The target is thioredoxin from an Armatimonadota bacterium.

Target sequence: MAVPKNPQSRVTAVKNISSSAKSVKKTKPAAQAKLPKLVDLGAEKCMPCKMMVPVLEELRKEYKGKLEVVFIDVWKDRDAGEKYKIRAIPTQIFYDKNGKELARHEGYIPKEDIIKIFKEKGVEL

Starting binder sequence: GEEEVIRYIRSGEFRRIAREFLRQFGFVSEEDVSEFVEFLIEQVRRGNLTGRELREFIRAAFRAAENKEFRERFRSLRDLLRMFRRVFR

Structure prediction before any mutation:
């Protein structure tokens, strides 16, 4: 259905790339190891979002040091919906260790399906 | 209101829905169905579940149950309800 059309919205301010380089030398390179990341965008009063809570808790416990798990409340972070371009909550966005988006899922998703998606996209947890 | 939601959860219509859901896990006894029904009534009475939230929960629960590995994770209704209780906290 050709309902939401917006494919050309990135043109504004896209040229405003600023870089900052004032970082400490390489004193702790190992502490900055990159991990694949799961971002769950949701809200406190959304029932399927509530069902994600134990899923995220289990992932954090079971994959500590192997997967970064982030929850964003889209009503407390009011720019998040637009920033991540989501259209429904909950939405899960899957990233590899380099920050590349691998996949998205809308709605409740059990832990086992999350692990399967990472594996199918070449990310071993 | 609360009484109307509880009346629906106790209805034969809802009991058929509950039985269908639990059958996916192999929880086929009528005792299991009754225990699930009473669990949901308890959540309504505690203020943890409105009528709209019940519909959303059932939809999400059926969707979760489509996953075979999810279904096999719970060896008993008690284990499944323990997980759901964490949702309603």
């Amino acid at each position: 259905m050709a309902v939401p059309k917006n494919p050309q919205s990135r043109v504004t301010a896209v040229k405003n790339i600023s870089s900052s380089a004032k970082s400490v030398k390489k004193t702790k390179p190992a502490a900055q190891a990159k991990l694949p990341k799961l971002v769950d965008l949701g809200a406190e009063k959304c029932m399927p979002c509530k069902m994600m809570v134990p899923v995220l808790e289990e992932l954090r416990k079971e994959y500590k040091g192997k997967l970064e798990v982030v929850f964003i409340d889209v009503w407390k972070d009011r720019d998040a919906g637009e920033k991540y371009k989501i259209r429904a909550i909950p939405t899960q966005i899957f990233y590899d260790k380099n920050g590349k988006e691998l996949a998205r899922h809308e709605g409740y998703i059990p832990k086992e399906d999350i692990i399967k998606i990472f594996k199918e996209k070449g990310v071993e947890l | 209101g609360e009484e109307e939601v509880i009346r629906y959860i106790r209805s034969g219509e809802f009991r058929r829905i509950a039985r269908e859901f639990l059958r996916q896990f192999g929880f086929v006894s009528e005792e299991d169905v009754s225990e699930f029904v009473e669990f949901l009534i308890e959540q309504v009475r505690r203020g943890n579940l409105t009528g709209r939230e019940l519909r959303e929960f059932i939809r999400a629960a059926f969707r979760a149950a489509e996953n075979k590995e999810f279904r096999e994770r719970f060896r008993s209704l008690r284990d499944l309800l323990r997980m759901f209780r964490r949702v309603f906290r």

Every structure and every effect on binding described here is a computer prediction, and none has been measured.

## Position 57

The binder's Phe57, in helix 4, rests against the target's Met47 and Met51. Is tyrosine in place of Phe57 likely to hurt the interaction?

Yes, it is predicted to hurt, and the starting design remains the reference. The mutant cannot be placed reliably on the target, so its contacts are unknown. Tyrosine adds only a hydroxyl, and a plausible explanation is that this polar group is poorly accommodated against two greasy methionines.

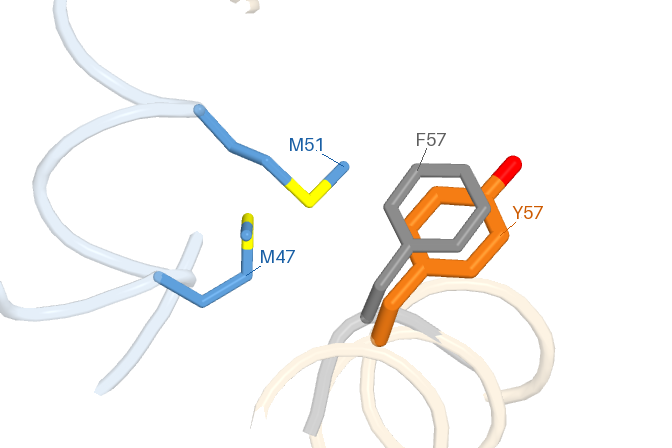
Tyrosine in place of Phe57, overlaid on the earlier pose, with the old side chain gray, the new one orange and the target's Met47 and Met51 blue. The close-ups each come from a single predicted structure, whose polar contacts are dashed; only those that persist from model to model count as bonds in the text.

## Positions 60, 64 and 86

The binder's Ala60 touches the target's Met51, Ala64 touches its Tyr108, and Arg86 forms a salt bridge with its Glu57. Would you expect tyrosine in place of Ala60, serine in place of Ala64 and lysine in place of Arg86 to help?

No, together they should hinder engagement, and the reference stands. No dependable binding arrangement emerges. A large ring may not fit where alanine sat, and serine adds polarity to a nonpolar contact, but the three changes cannot be judged separately.

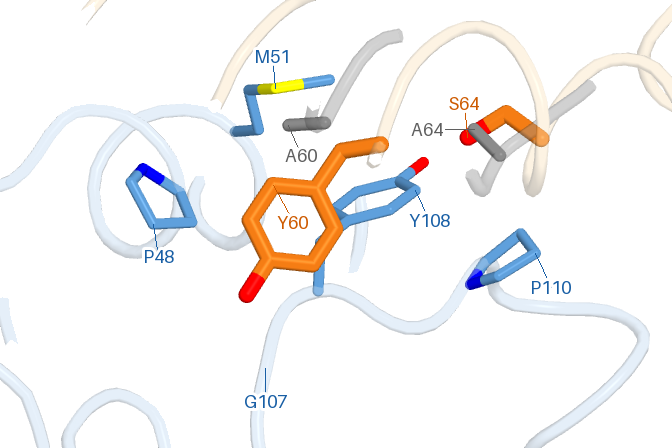
Tyrosine in place of Ala60 and serine in place of Ala64, with target residues including Met51, Tyr108 and Pro110.

## Positions 56, 64 and 69

The binder's Glu56, Ala64 and Glu69 lie against the target's Met47, Tyr108 and Glu112, respectively. Which way does predicted affinity move with methionine in place of Glu56, threonine in place of Ala64 and methionine in place of Glu69?

Downward, so these changes are dropped. The mutant's position on the target is uncertain. Threonine branches close to the backbone and may suit this helical contact less well than alanine, though losing either glutamate could also be responsible.

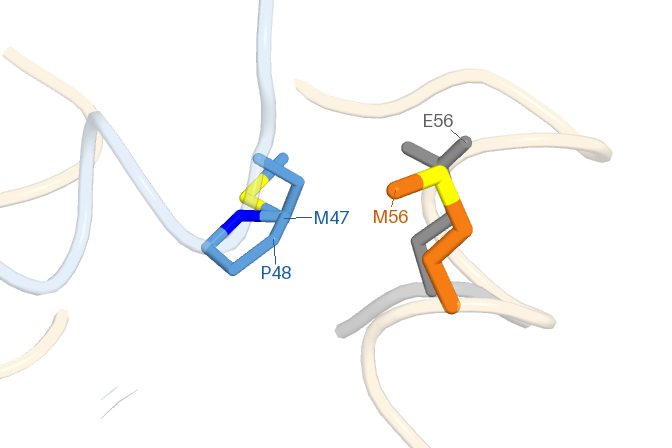
Methionine in place of Glu56, overlaid on the earlier pose beside the target's Met47 and Pro48.

## Positions 28, 63 and 84

The binder's Val28 sits in a loop with no lasting target contact, while Arg63 grazes the target's His105 and Phe84 grazes its Met51. Are proline in place of Val28, lysine in place of Arg63 and leucine in place of Phe84 likely to do harm?

Yes, they probably weaken the interaction, and the reference is kept. The prediction settles on no trustworthy pose. Such faint original contacts do little to explain the loss, which might instead involve the binder's own fold.

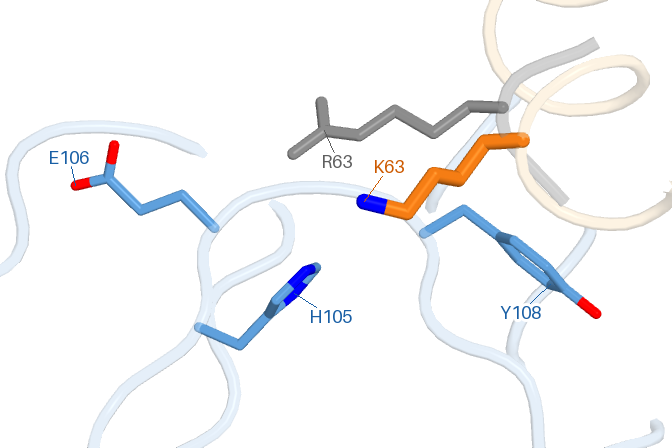
Lysine in place of Arg63, with the target's His105, Glu106 and Tyr108.

## Position 87

The binder's Val87, in helix 6, packs against the target's Lys50 and Met51. Would you expect leucine in place of Val87 to improve engagement?

No, it is expected to get in the way, and valine stays. Where this mutant would sit is unclear. Both side chains are hydrophobic, so shape is the likelier problem: leucine reaches farther and may crowd a site that valine already fills.

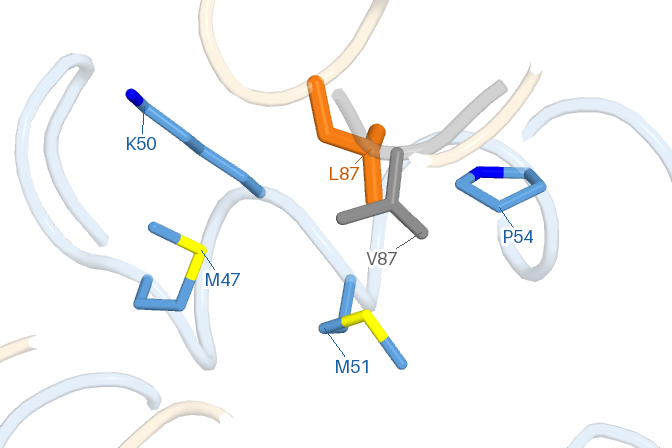
Leucine in place of Val87, with the target's Met47, Lys50, Met51 and Pro54.

## Position 58

The binder's Ile58, in helix 4, has no consistent contact with the target. Where does predicted affinity go with methionine in place of Ile58?

Upward by a large margin, and this mutant becomes the reference. Met58 makes no consistent target contact either. Elsewhere, the binder's Phe70 now meets the target's Glu112, and Asn67 comes away from the target's Pro110. These small shifts hardly explain so large a gain. Perhaps the flexible, unbranched methionine lets the binder's helices settle into a better arrangement.

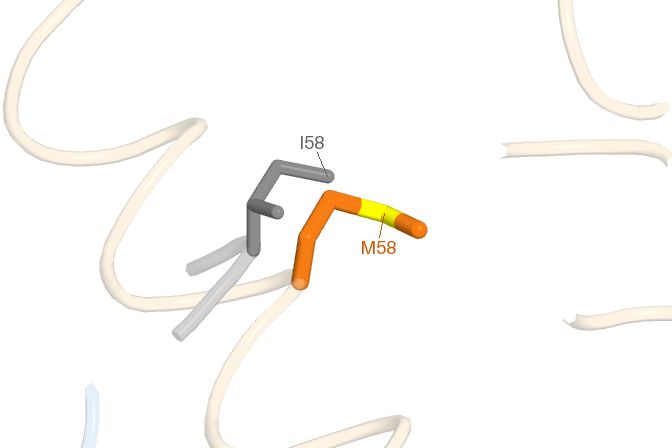
Methionine in place of Ile58, with no target residue close enough to be drawn.

## Position 69

The binder's Glu69, in helix 5, lies against the target's Glu112. Is glycine in place of Glu69 likely to hurt?

Yes, the predicted interaction suffers, and the reference is unchanged. Gly69 only brushes the target's Glu112, and the binder's Phe70 loses its packing there too. Separating two acids might seem helpful, but in this particular sequence the lost packing, or glycine's extra flexibility, appears to cost more.

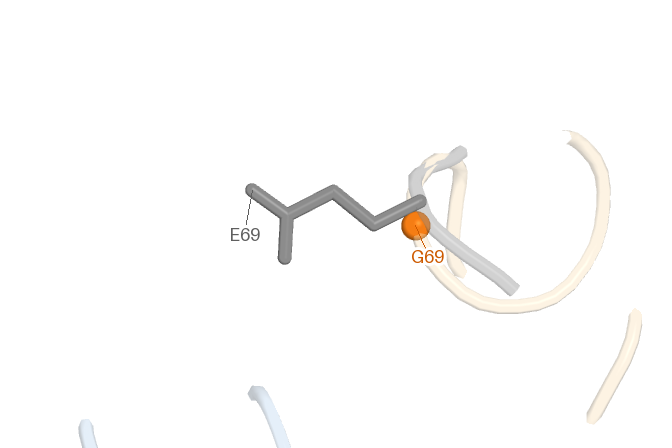
Glycine in place of Glu69, with the old binder overlaid on the new pose and no target residue near enough to be drawn.

## Position 67

The binder's Asn67, in the loop after helix 4, forms a hydrogen bond with the target's Asp113. Would you expect serine in place of Asn67 to help?

Yes, it should help, and the mutant is the new reference. Ser67 packs against the target's Pro110 and hydrogen-bonds to its Glu112. The binder's Arg63 gains contact with the target's Tyr108 and Pro110, and Glu69 pairs with its Lys111. In exchange, the binder's Phe70 and Arg73 lose their contacts with Glu112, and Arg86 leaves the target's Pro54. The smaller side chain may let this end of helix 4 sit closer, so the benefit need not rest on one hydrogen bond.

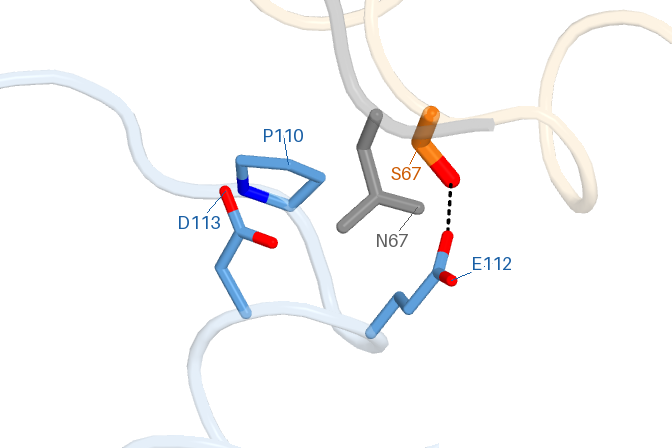
Serine in place of Asn67, with the target's Pro110, Glu112 and Asp113.

## Position 88

The binder's Phe88, in helix 6, leans on the target's Met47. In which direction does tyrosine in place of Phe88 take the predicted affinity?

Steeply downward, so phenylalanine is retained. The binder shifts, and Tyr88 lands on the target's Glu44 and Val53. The binder's Phe39, Gln43 and Leu49 now touch Met47, while Glu56 leaves it and Ser67 loses the target's Pro110 and Glu112. As at position 57, an added hydroxyl seems unwelcome beside this methionine.

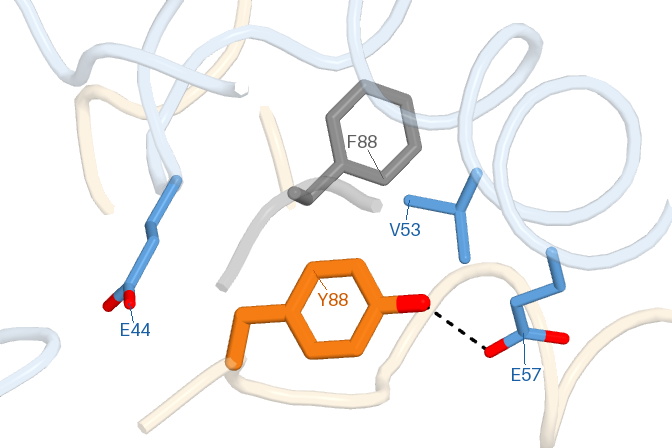
Tyrosine in place of Phe88, with the old binder overlaid on the new pose and the target's Glu44, Val53 and Glu57.

## Position 83

The binder's Met83, also in helix 6, touches the target's Pro54. Is tyrosine in place of Met83 likely to harm the interaction?

No, it is predicted to help, and it joins the reference. Tyr83 keeps the Pro54 contact, the binder's Arg86 gains packing against the target's Pro54 and Glu58, and Glu69 settles against its Glu112. Ser67 gives up its packing and hydrogen bond, and Glu69 its salt bridge. Aromatic rings often sit well on proline, but with so many contacts traded, the gain may reflect a broader adjustment.

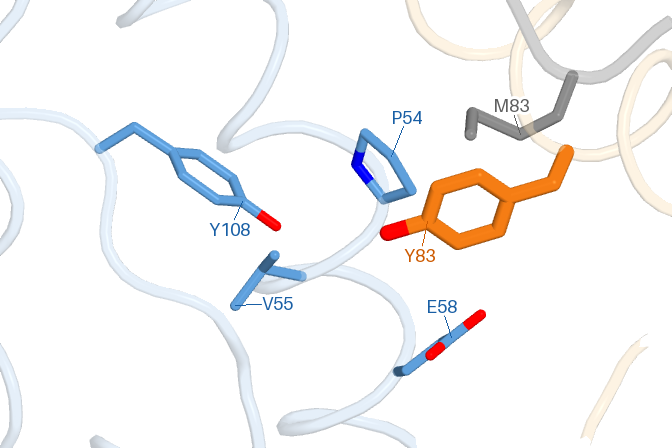
Tyrosine in place of Met83, with the target's Pro54, Val55, Glu58 and Tyr108.

## Positions 63, 67 and 86

The binder's Arg63 now lies on the target's Tyr108 and Pro110 and pairs with its Asp113. Ser67 just reaches the target's Glu112, while Arg86 packs on its Pro54 and Glu58 and forms salt bridges with its Glu57 and Glu58. Would you expect leucine in place of Arg63, aspartate in place of Ser67 and threonine in place of Arg86 to help?

No, they should hinder engagement severely, and none is kept. The mutant has no convincing pose. Removing two positive charges and adding a negative one may be too much opposite these acidic residues, though this mutant cannot show which change matters most.

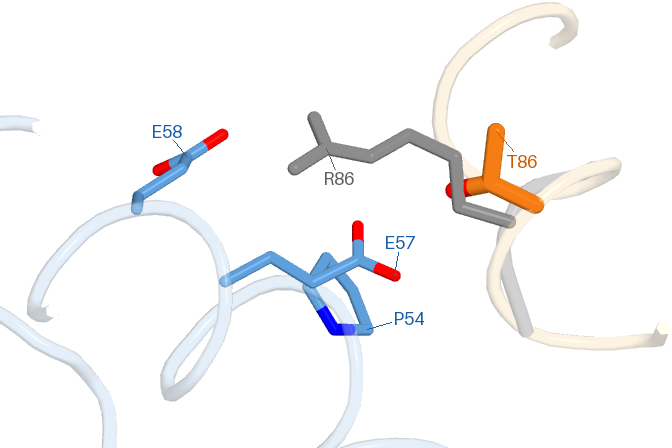
Threonine in place of Arg86, overlaid on the earlier pose beside the target's Pro54, Glu57 and Glu58.

## Position 67 on its own

With the binder's Ser67 only skimming the target's Glu112, which way does predicted affinity move with aspartate in place of Ser67 alone?

It stays about where it is, and the reference keeps serine. Asp67 packs against Glu112, while the binder's Glu69 comes close to that same negative charge. Added contact and repulsion may roughly cancel. Aspartate by itself therefore does not account for the previous mutant's large loss.

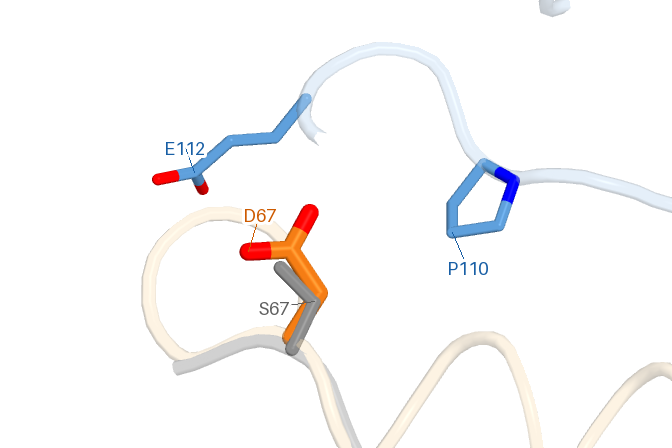
Aspartate in place of Ser67, with the target's Pro110 and Glu112.

## Position 86

The binder's Arg86 touches the target's Pro54 and pairs with its Glu57 and Glu58. Is valine in place of Arg86 likely to hurt?

No, the interaction probably stays about the same, and the reference is unaltered. Val86 keeps only the Pro54 contact. The salt bridges appear dispensable, perhaps because water competes well for exposed charges. This makes the loss of Arg63 a suspect in the earlier triple mutant, although threonine at 86 or the combination could be to blame.

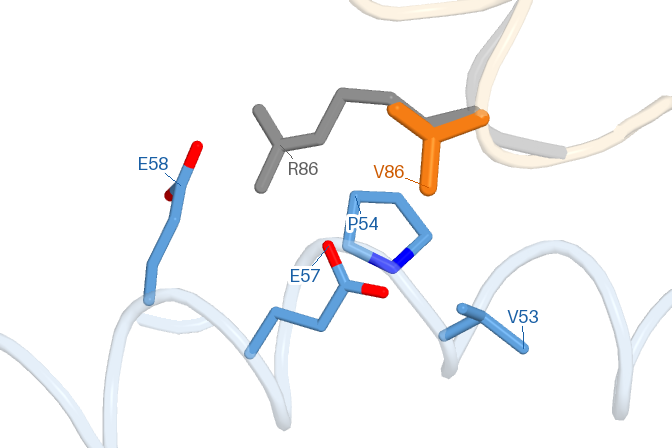
Valine in place of Arg86, with the target's Val53, Pro54, Glu57 and Glu58.

## Position 83 again

The binder's Tyr83 rests on the target's Pro54. Would you expect glutamate in place of Tyr83 to aid engagement?

No, predicted engagement is essentially unaffected, and tyrosine stays. The binder's Glu83 and Glu69 both sit near the like-charged Glu58 of the target, and Arg86 loses its contacts with that residue and with Pro54. However, Ser67 regains the target's Pro110 and its hydrogen bond to Glu112. One region may be compensating for another, and a ring at 83 seems not to be essential.

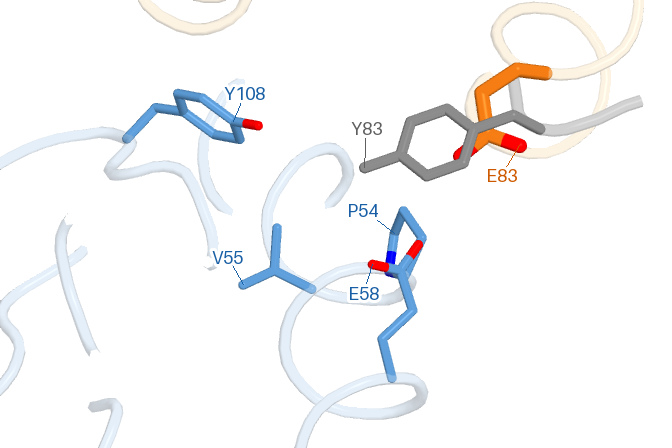
Glutamate in place of Tyr83, with the target's Pro54, Val55, Glu58 and Tyr108.

## Positions 61, 69 and 87

The binder's Ala61 lightly touches the target's Met51, Glu69 meets its Glu112, and Val87 covers its Lys50, Met51 and Pro54. Where does predicted affinity head with methionine in place of Ala61, asparagine in place of Glu69 and alanine in place of Val87?

Downward, leaving the reference as it is. Met61 reaches the target's Met51 and Tyr108, Asn69 still meets Glu112, and the binder's Tyr83 gains a hydrogen bond to Tyr108. Ala87 keeps Met51 and Pro54 but loses Lys50. Underfilling the valine site or crowding at 61 might outweigh the new contacts, but neither is tested alone.

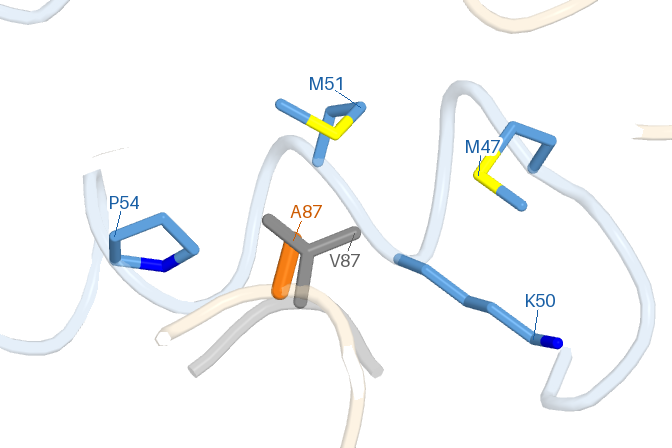
Alanine in place of Val87, with the target's Met47, Lys50, Met51 and Pro54.

## Position 89

The binder's terminal Arg89 forms a salt bridge with the target's Glu57. Is phenylalanine in place of Arg89 likely to be harmful?

Yes, the interaction is predicted to weaken, and arginine is kept. Phe89 turns to the target's Met47. The binder's Phe57 and Ala60 lose the target's Met51, which Ala64 now touches, and Glu69 leaves the target's Glu112 as Ser67 engages it and Pro110. The new ring may disturb the central packing in reaching the methionine patch.

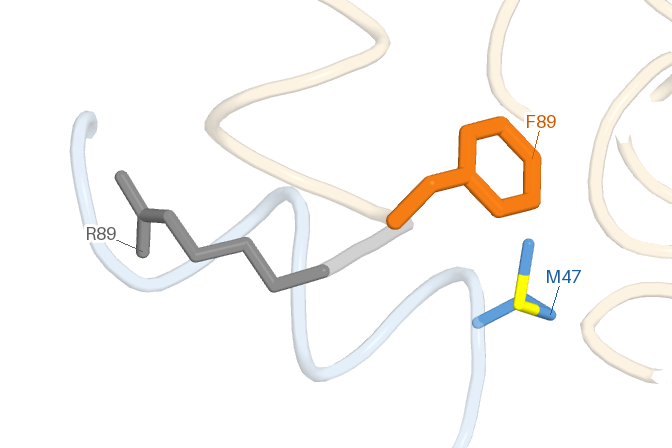
Phenylalanine in place of Arg89, with the old binder overlaid on the new pose beside the target's Met47.

## Positions 49, 69 and 76

The binder's loop residue Leu49 grazes the target's Met47, Glu69 lies on its Glu112, and Ser76 has no regular target contact. Would you expect methionine in place of Leu49, glycine in place of Glu69 and asparagine in place of Ser76 to help?

Yes, the set should help, and all three enter the reference. Met49 packs against Met47, Gly69 is only just in touch with Glu112, and Asn76 still makes no regular contact. Fuller coverage of Met47 is a plausible contributor, but no change can be credited alone. Glycine at 69 was unfavorable earlier, so either its effect depends on the surrounding sequence or the other changes outweigh it.

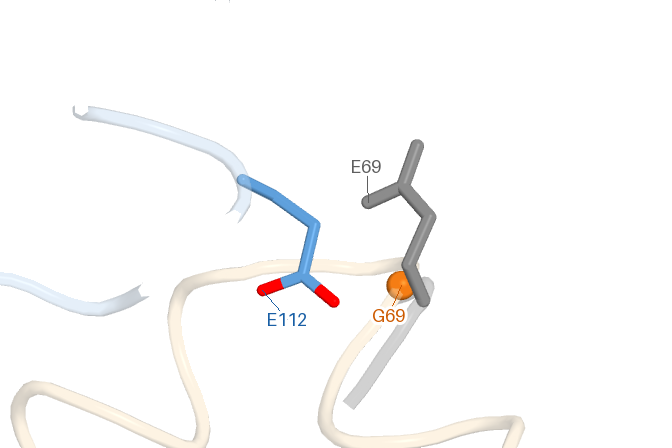
Glycine in place of Glu69, with the target's Glu112.

## Position 70

The binder's Phe70, in helix 5, makes only glancing contact with the target's Glu112. Which way does predicted affinity move with leucine in place of Phe70?

It hardly moves, and the reference holds. Leu70 has no persistent target contact, while the backbone at the binder's Lys68 and Gly69 forms hydrogen bonds to Glu112. The ring probably contributes little here, and the new bonds bring no evident net gain.

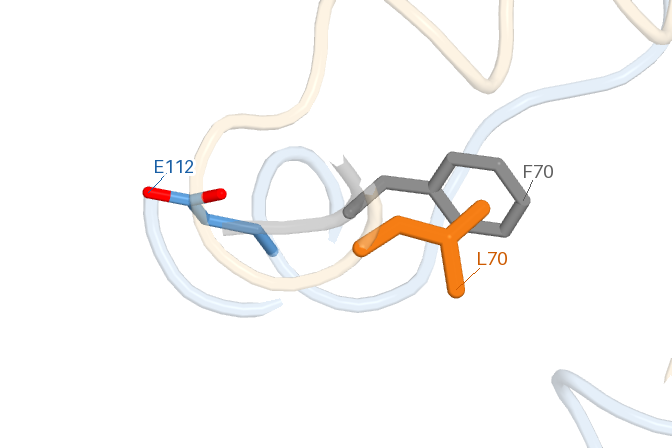
Leucine in place of Phe70, with the target's Glu112.

## What this target wants

The best design carries methionine in place of Leu49 and of Ile58, serine in place of Asn67, glycine in place of Glu69, asparagine in place of Ser76 and tyrosine in place of Met83. It is predicted to bind far better than the starting design, with a confidently modelled interface.

Final binder sequence: GEEEVIRYIRSGEFRRIAREFLRQFGFVSEEDVSEFVEFLIEQVRRGNMTGRELREFMRAAFRAAESKGFRERFRNLRDLLRYFRRVFR

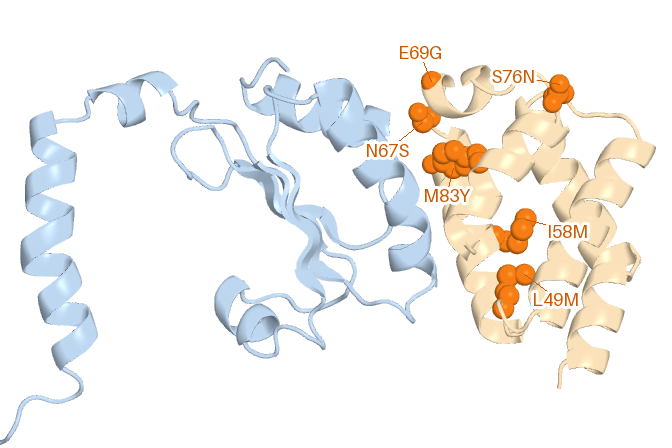
The final complex, with the target pale blue, the binder pale orange and the side chains that differ from the start as orange spheres.

The predictions favor close, largely nonpolar packing over the target's Met47 and Met51. On the binder, that means phenylalanine at 57 and 88 and valine at 87, with Met49, Glu53 and Glu56 also lying against Met47. Alanines at 60 and 64 suit the surface around the target's Met51 and Tyr108, although they are only tested alongside other changes. Away from the interface, methionine at 58 gives the largest predicted gain.

Around this center, the predictions favor serine over asparagine at binder position 67, near the target's Pro110 and Glu112, and tyrosine over methionine at 83, on its Pro54. Both positions also tolerate an acid. The binder's Arg63, which spans the target's Tyr108, Pro110 and Asp113, looks worth keeping on indirect evidence, whereas Arg86 can give way to valine.

The changes the predictions disfavor are a hydroxyl on either central phenylalanine, leucine at 87, phenylalanine in place of Arg89, and a combined change that removes Arg63 and Arg86 while adding an acid at 67.